The target is the bacterial damage-inducible protein DinB, or possibly one domain of it. Its site combines helical residues with loops and a little strand, and a 78-residue minibinder meets it with two helices. Every structure and outcome here is a computed prediction, untested by experiment.

Target sequence: MYKRIEDFLADWKNEKEGTLKVFSELTDESLTKQIPNYKRTPGRLAWHIVLTIDELMSRTGLKLDAPAENAPIPSKVADVIAAYGKASDSLYNEIMNTWVDSDLEIEVNMYGEMWKKGMILNVLIKHEIHHRAQLTVLMRQLGLKVPGLYGPSEEEWAQSGMQAPLI

Starting binder: SERVMMLMFMYEDILDDMQDAQFALVLQIEATDDPDEKAALEAALEELMEEFSAVKEEEEEEIEQVVAEEAAEDHHHH

This is the structural model for those sequences.
């Protein structure tokens, strides 16, 4: 749960940069591709990440520059990227300009349960990371490049001349 | 709860199928040059988007109802 606006804004900026890196490796052709025994496509996963921003945050009373919940998956990666950029920037700016730390203790109705705004922000971050990870696994199986997000990729470790950490 | 999870799975399948149908219409609209065909496809897409919104609203209402029922049942804790 977030207790400081500054902490969320820093995390959101980092997650936005990571999500844009991942989306930039998609191709228009890749958006409809399926692998055996898995129904979700890269287009569906990417669009779910975009749509969830306003789906969660509108319940806090924020008004974002985001697609409608019923908006279809775009056929072009550029339109997915543009919609994500608008929604994520809109969220950043609205929170930065209109929320203070004490607002994070305010409760809102989430499907009949009362949640603090600081918990909703934490769920948004976790939800994006979770589905972005699903998307990167699918991208690898489709032969697309997957960028390093929280640490170097195997290629980046080799290029740096450093050994991968023990984990 | 098990009831909420069952509702979420049921609606997920319906909404996923509707998103696939929407995407197919988007691709057909882009591939169509005939203005009359394009207008018919756009009308079908708009209708499906309205149906998607109705299904989403129905899902929310059913989940809220089940959450309310489970909260009332939970008060019998002995």
């Amino acid at each position: 749960m977030y207790k400081r606006i500054e902490d969320f804004l820093a995390d959101w900026k980092n997650e936005k940069e990571g999500t844009l890196k991942v989306f930039s490796e998609l191709t228009d052709e890749s958006l409809t591709k399926q692998i055996p025994n898995y129904k979700r496509t890269p287009g569906r996963l990417a669009w779910h990440i975009v749509l969830t921003i306003d789906e969660l945050m509108s319940r806090t009373g924020l008004k974002l520059d985001a697609p409608a919940e019923n908006a279809p998956i775009p056929s072009k990666v550029a339109d997915v990227i543009a919609a994500y950029g608008k929604a994520s920037d809109s969220l950043y700016n609205e929170i930065m300009n209109t929320w203070v730390d004490s607002d994070l203790e305010i409760e809102v109705n989430m499907y009949g349960e009362m949640w603090k705004k600081g918990m909703i922000l934490n769920v948004l971050i976790k939800h994006e990371i979770h589905h972005r990870a699903q998307l990167t696994v699918l991208m690898r199986q489709l032969g697309l490049k997957v960028p390093g997000l929280y640490g170097p990729s195997e290629e980046e470790w080799a290029q740096s001349g450093m050994q991968a950490p023990l984990i | 709860s098990e009831r909420v999870m069952m509702l979420m799975f049921m609606y997920e399948d319906i909404l996923d199928d509707m998103q696939d149908a929407q995407f197919a219409l988007v691709l057909q609209i882009e591939a169509t040059d005939d203005p009359d065909e394009k207008a018919a496809l756009e009308a079908a897409l708009e209708e499906l988007m309205e149906e998607f919104s109705a299904v989403k609203e129905e899902e929310e209402e059913e989940i809220e109802q089940v959450v309310a029922e489970e909260a009332a049942e939970d008060h019998h804790h002995h």

Q: Binder Q22 rests on the target's P72, F23 on its L31, T32, I73 and S75, and M49 on its N70 and P72. Is the Q22M, F23Q, M49Q variant predicted to bind more tightly than the starting design?

A: Yes, more tightly, and it becomes the current lead. M22 only grazes the target's N70 and P72, while Q23 keeps T32 and I73. Q49 adds a hydrogen bond to the backbone of target N70, and binder Q19 gains one to that of A71. Satisfying this loop's backbone may help, though no substitution is tested alone.

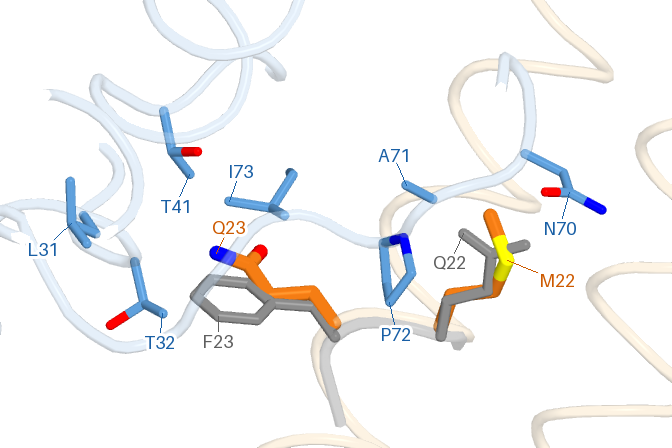
F23Q and Q22M near target L31, T32, N70, P72 and I73, with old side chains gray, new ones orange and target residues blue. Here and below, any dashes link polar atoms that lie close in one sampled model; the text follows the consensus of the predictions, so the two can differ.

Q: Binder M8 has no steady contact, and F52 lies against the target's E69 and N70. Do M8L and F52Y weaken predicted binding?

A: No, binding looks unaffected, and the current lead stays. L8 makes no lasting contact, and Y52 touches only target N70. Tyrosine preserves the aromatic ring, which may be enough.

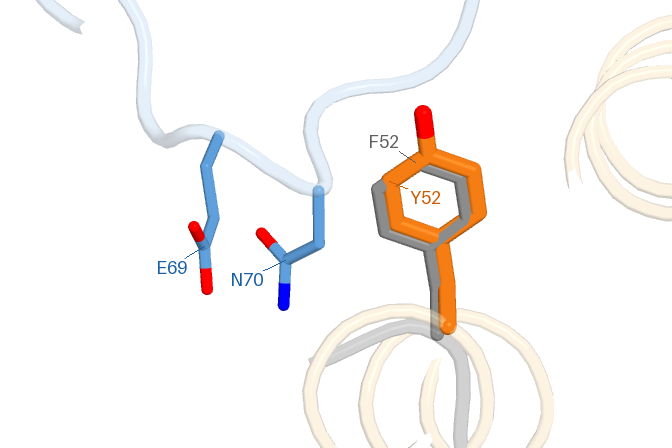
F52Y beside target E69 and N70.

Q: Binder F52 covers the target's E69 and N70, while V66 has no regular partner. Should we expect F52A and V66A to leave binding intact, or change it?

A: Change it, for the worse, so both are dropped. Neither alanine holds a contact. Binder M22 settles on target P72, but V67 loses target G112, and E60 sits near the target's like-charged E69. Removing the ring probably costs packing, although V66A could contribute.

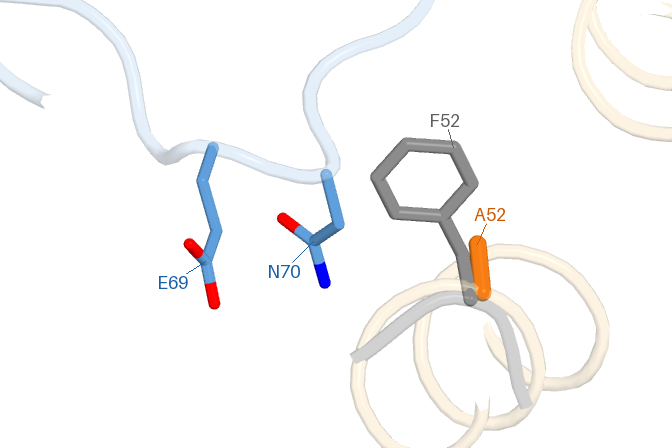
F52A beside target E69 and N70.

Q: Binder Q19 hydrogen-bonds to the backbone of target A71, and Q49 and S53 bond to target N70. In the model, do Q19V, Q49L and S53R tighten or loosen the complex?

A: They loosen it greatly and are discarded. The binder has no reliable placement, so new contacts are unknown. Valine and leucine side chains cannot hydrogen-bond, and arginine may crowd the space serine fills.

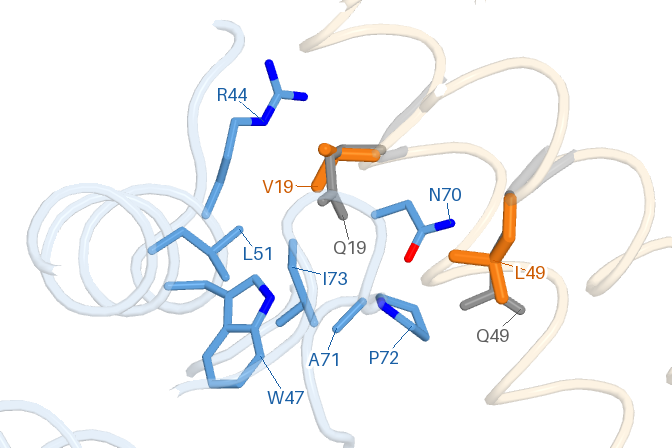
Q19V and Q49L laid onto the earlier design's pose, near target R44, W47, N70 and A71.

Q: Binder E30 hydrogen-bonds to target S75, L45 rests on target P72, and Q49 holds target N70. Would E30R, L45K and Q49K be worth keeping for binding?

A: No, predicted binding declines sharply, and the model cannot settle on an arrangement. Three new positive charges may suit this largely uncharged stretch of loop poorly.

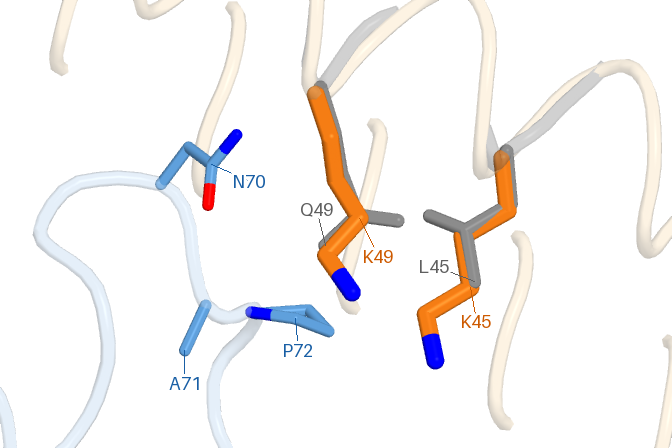
Q49K and L45K laid onto the earlier design's pose, near target N70, A71 and P72.

Q: Binder D13 forms a salt bridge with target K39, Q19 bonds to the backbone of target A71, and L27 brushes target T32 and S75. Is the D13E, Q19V, L27W variant predicted to bind more tightly than the current lead?

A: No, far less tightly. E13 and W27 find no steady partners, and V19 leans on target I73. Losing the salt bridge and hydrogen bond together may explain the fall.

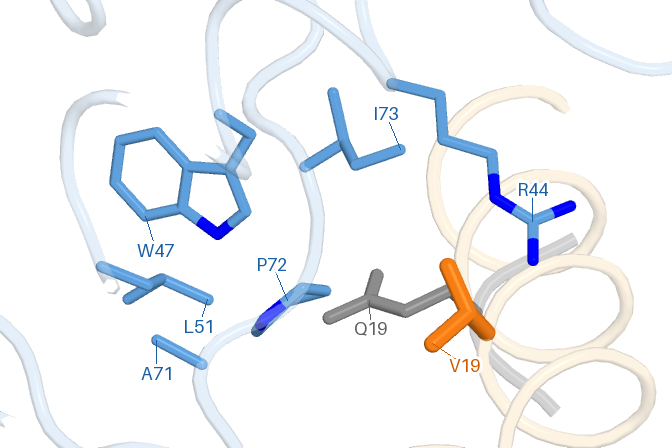
Q19V among target R44, W47, A71 and I73.

Q: Binder D17 pairs with target K39, Q19 bonds to target A71, and Q23 sits against target T32 and I73. Do D17Q, Q19I and Q23W weaken predicted binding?

A: Yes, severely, and the current lead stands. No dependable complex emerges. Possible causes include the lost charge, a branched side chain at 19 and tryptophan's bulk at 23.

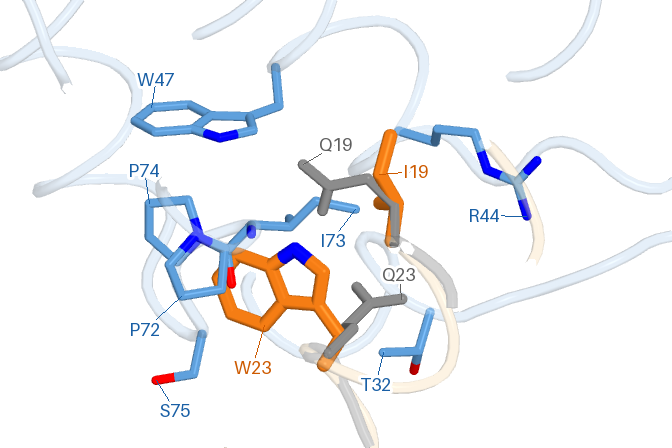
Q23W and Q19I laid onto the earlier design's pose, near target T32, R44, W47 and I73.

Q: Binder D20 makes a salt bridge with target R44, while M10 and E61 have no steady contacts. Should we expect M10K, D20E and E61A to leave binding intact, or change it?

A: Change it, for the better, and this variant becomes the current lead. E20 gives up the bridge and just skims the target's Q34 and K39, while K10 and A61 stay unengaged. These contacts do not explain the gain.

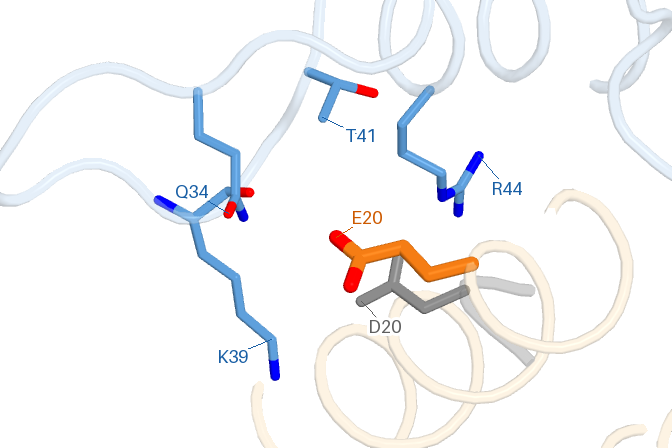
D20E near target Q34, K39, T41 and R44.

Q: Binder Q19 now lies against target R44 and bonds to the backbone of target A71 and I73, while Q23 touches target T32 and I73. In the model, do Q19R and Q23N tighten or loosen the complex?

A: They loosen it drastically, leaving the binder's position uncertain, and neither is kept. Arginine may be repelled by the target's R44, and asparagine may be too short to replace glutamine.

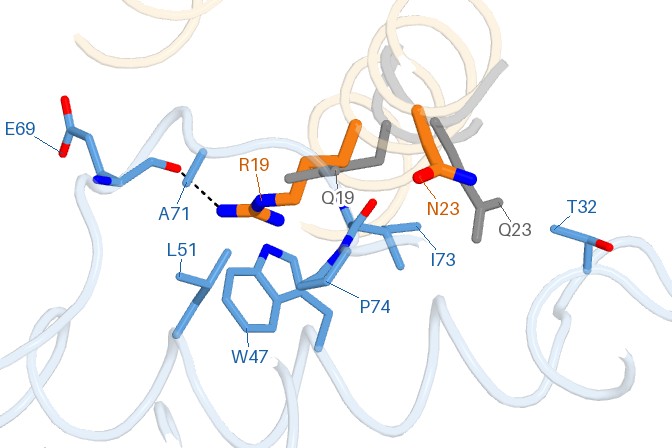
Q19R and Q23N near target T32, W47, A71 and I73.

Q: Binder Q23 touches target T32 and I73, Q49 bonds to target N70, and E64 rests on target Y111. Would Q23F, Q49M and E64K be worth keeping for binding?

A: Not especially; predicted binding barely changes, and the current lead stays. F23 regains the target's L31 and S75, M49 trades a hydrogen bond for contact with P72, and K64 still meets Y111. Nonpolar packing seems able to stand in for the glutamines, which cautions against crediting them with the earlier gain.

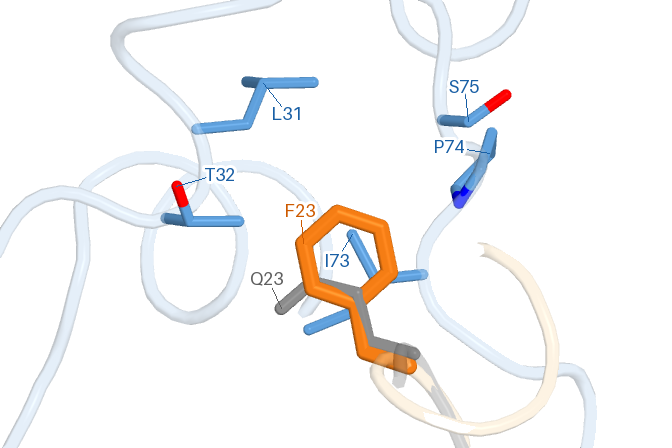
Q23F against target L31, T32, I73 and S75.

Q: Binder E12 forms a salt bridge with target R40, L45 rests on target P72, and I63 on target Y111. Is the E12A, L45R, I63D variant predicted to bind more tightly than the current lead?

A: No, far less tightly, with no trustworthy docking. It removes a charge pair and puts charges against two rings, any of which could be costly.

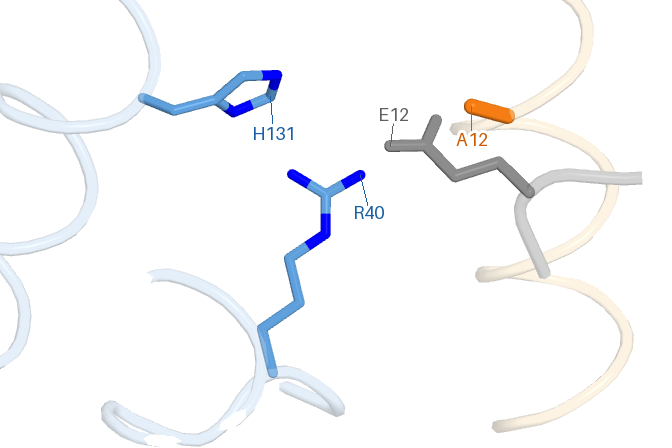
E12A near target R40 and H131.

Q: Binder E30 bonds to target S75, K56 pairs with target E55 and touches E69, and I63 meets target Y111. Do E30F, K56S and I63V weaken predicted binding?

A: Yes, greatly, so they are set aside. The model finds no convincing fit. Phenylalanine cannot supply the hydrogen bond, serine lacks the charge, and valine has less reach, so the losses may add up.

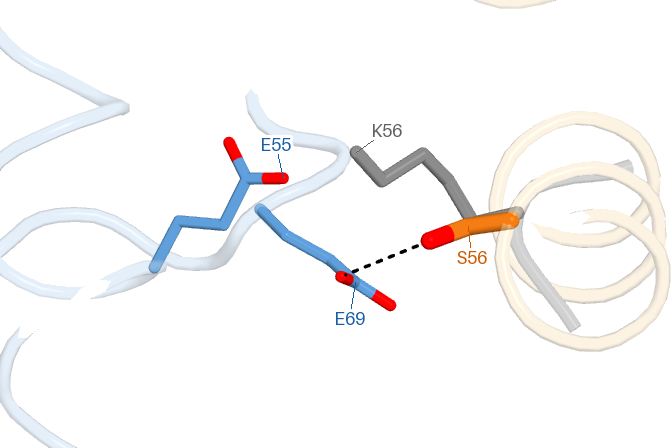
K56S near target E55 and E69.

Q: Binder F9 has no lasting contact, and F52 lies on the target's E69 and N70. Should we expect F9Q and F52Y to leave binding intact, or change it?

A: Change it, for the better, making this the current lead. Y52 keeps both partners, Q9 has none, and binder D13 loses its bridge to target K39. The contacts offer no clear reason. F52Y was neutral alongside M8L, so F9Q or the changed background may matter.

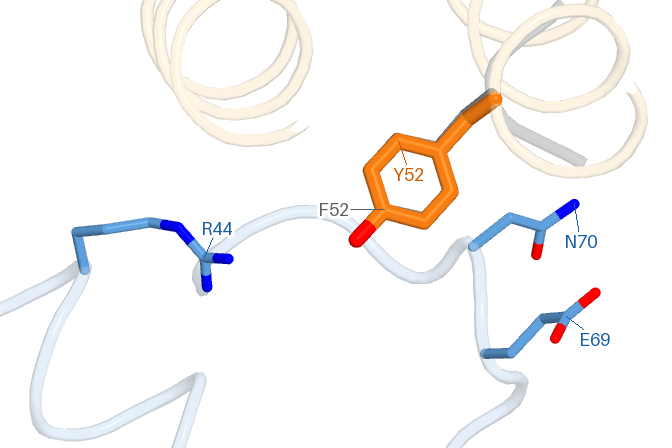
F52Y near target R44, E69 and N70.

Q: Binder Q19 touches target R44 and I73 and bonds to the backbone of A71 and I73, while E20 grazes target Q34. In the model, do Q19M and E20S tighten or loosen the complex?

A: Neither; the complex is about as tight as before, and the current lead stays. S20 has no steady contact, and M19 nestles against the target's R44, W47, P72 and I73. That packing may offset the lost hydrogen bonds. Like glutamine, methionine is flexible, uncharged and unbranched near the backbone, a combination that valine, isoleucine and arginine lack.

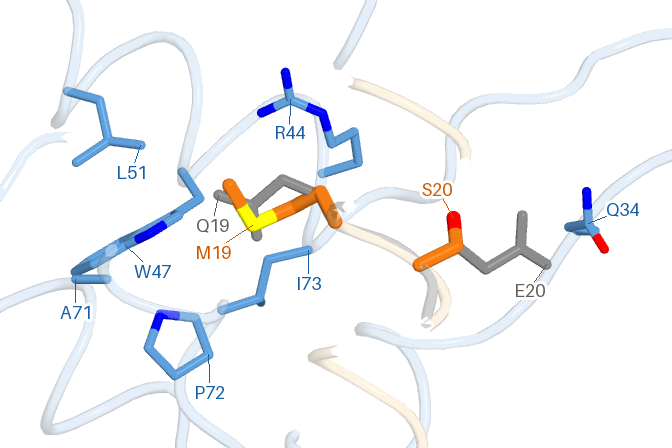
Q19M and E20S near target Q34, R44, W47, P72 and I73.

Q: Binder E20 skims target Q34, M22 rests on target P72, and Q23 touches target T32 and I73 while bonding to the backbone of L31. Would E20D, M22R and Q23H be worth keeping for binding?

A: No, predicted binding declines steeply, and the binder cannot be placed with confidence. Arginine may suit the proline poorly, and histidine may miss glutamine's bonding geometry.

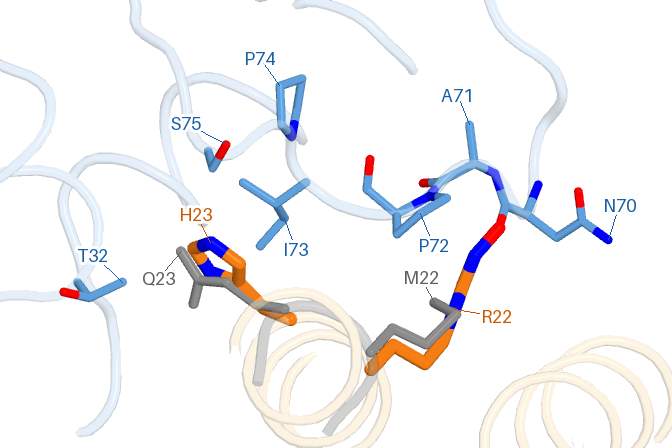
Q23H and M22R near target T32, N70, P72 and I73.

Q: Binder E20 brushes target Q34, and V67 sits on target G112. Is the E20D, V67L variant predicted to bind more tightly than the current lead?

A: No, less tightly. D20 only grazes target K39, L67 shifts to target Y111 and E113, and binder Q23 loses its bond to target L31. Leucine may fit the glycine less snugly, or the shorter acid may be responsible.

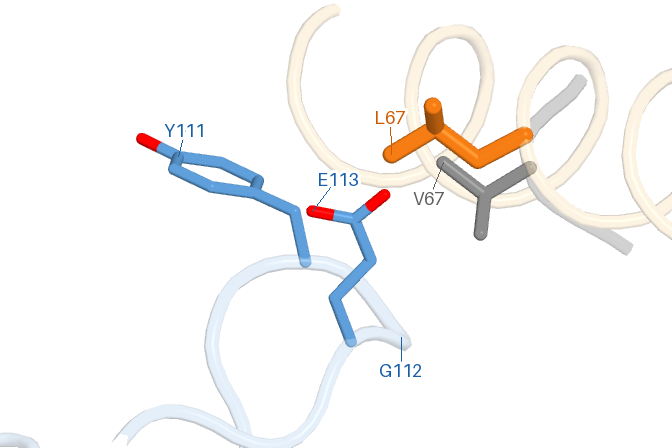
V67L beside target Y111, G112 and E113.

The best design overall carries F9Q, M10K, D20E, Q22M, F23Q, M49Q, F52Y and E61A. It is predicted to bind far better than the starting design, with a confidently modelled interface.

Final binder: SERVMMLMQKYEDILDDMQEAMQALVLQIEATDDPDEKAALEAALEELQEEYSAVKEEEEAEIEQVVAEEAAEDHHHH

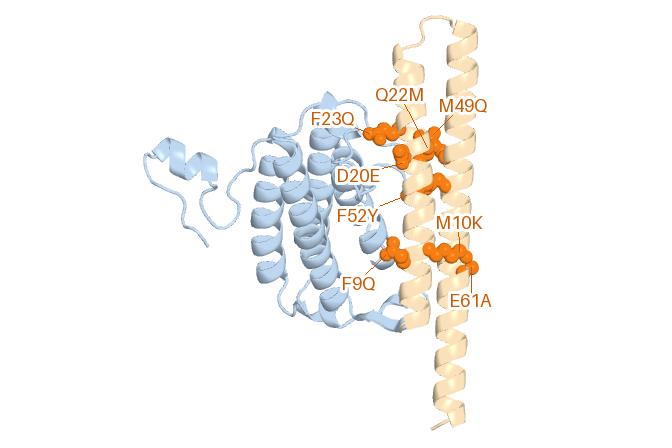
The whole final complex, with the target pale blue, the binder pale orange and side chains that differ from the start as orange spheres.

So what does this target want? The predictions favor complementary charges: binder acids at 12, 16 and 17 facing the target's R40, R44 and K39, with binder K56 and E60 facing its E55 and R59.

Along the target's loop from E69 to S75, they favor glutamine or methionine at binder 19 and 49, glutamine or phenylalanine at 23, and an aromatic ring at 52. Nonpolar M22, V26 and L45 of the binder cover target P72, while its S53 and E30 hydrogen-bond to target N70 and S75. Further along, binder I63 and V67 rest on target Y111 and G112.

The predictions disfavor valine, isoleucine or arginine at binder 19, alanine at 52, new charges against target P72 or Y111, and removing the charge at binder 12, 17 or 56. Because every variant combines substitutions, each of these preferences remains an inference.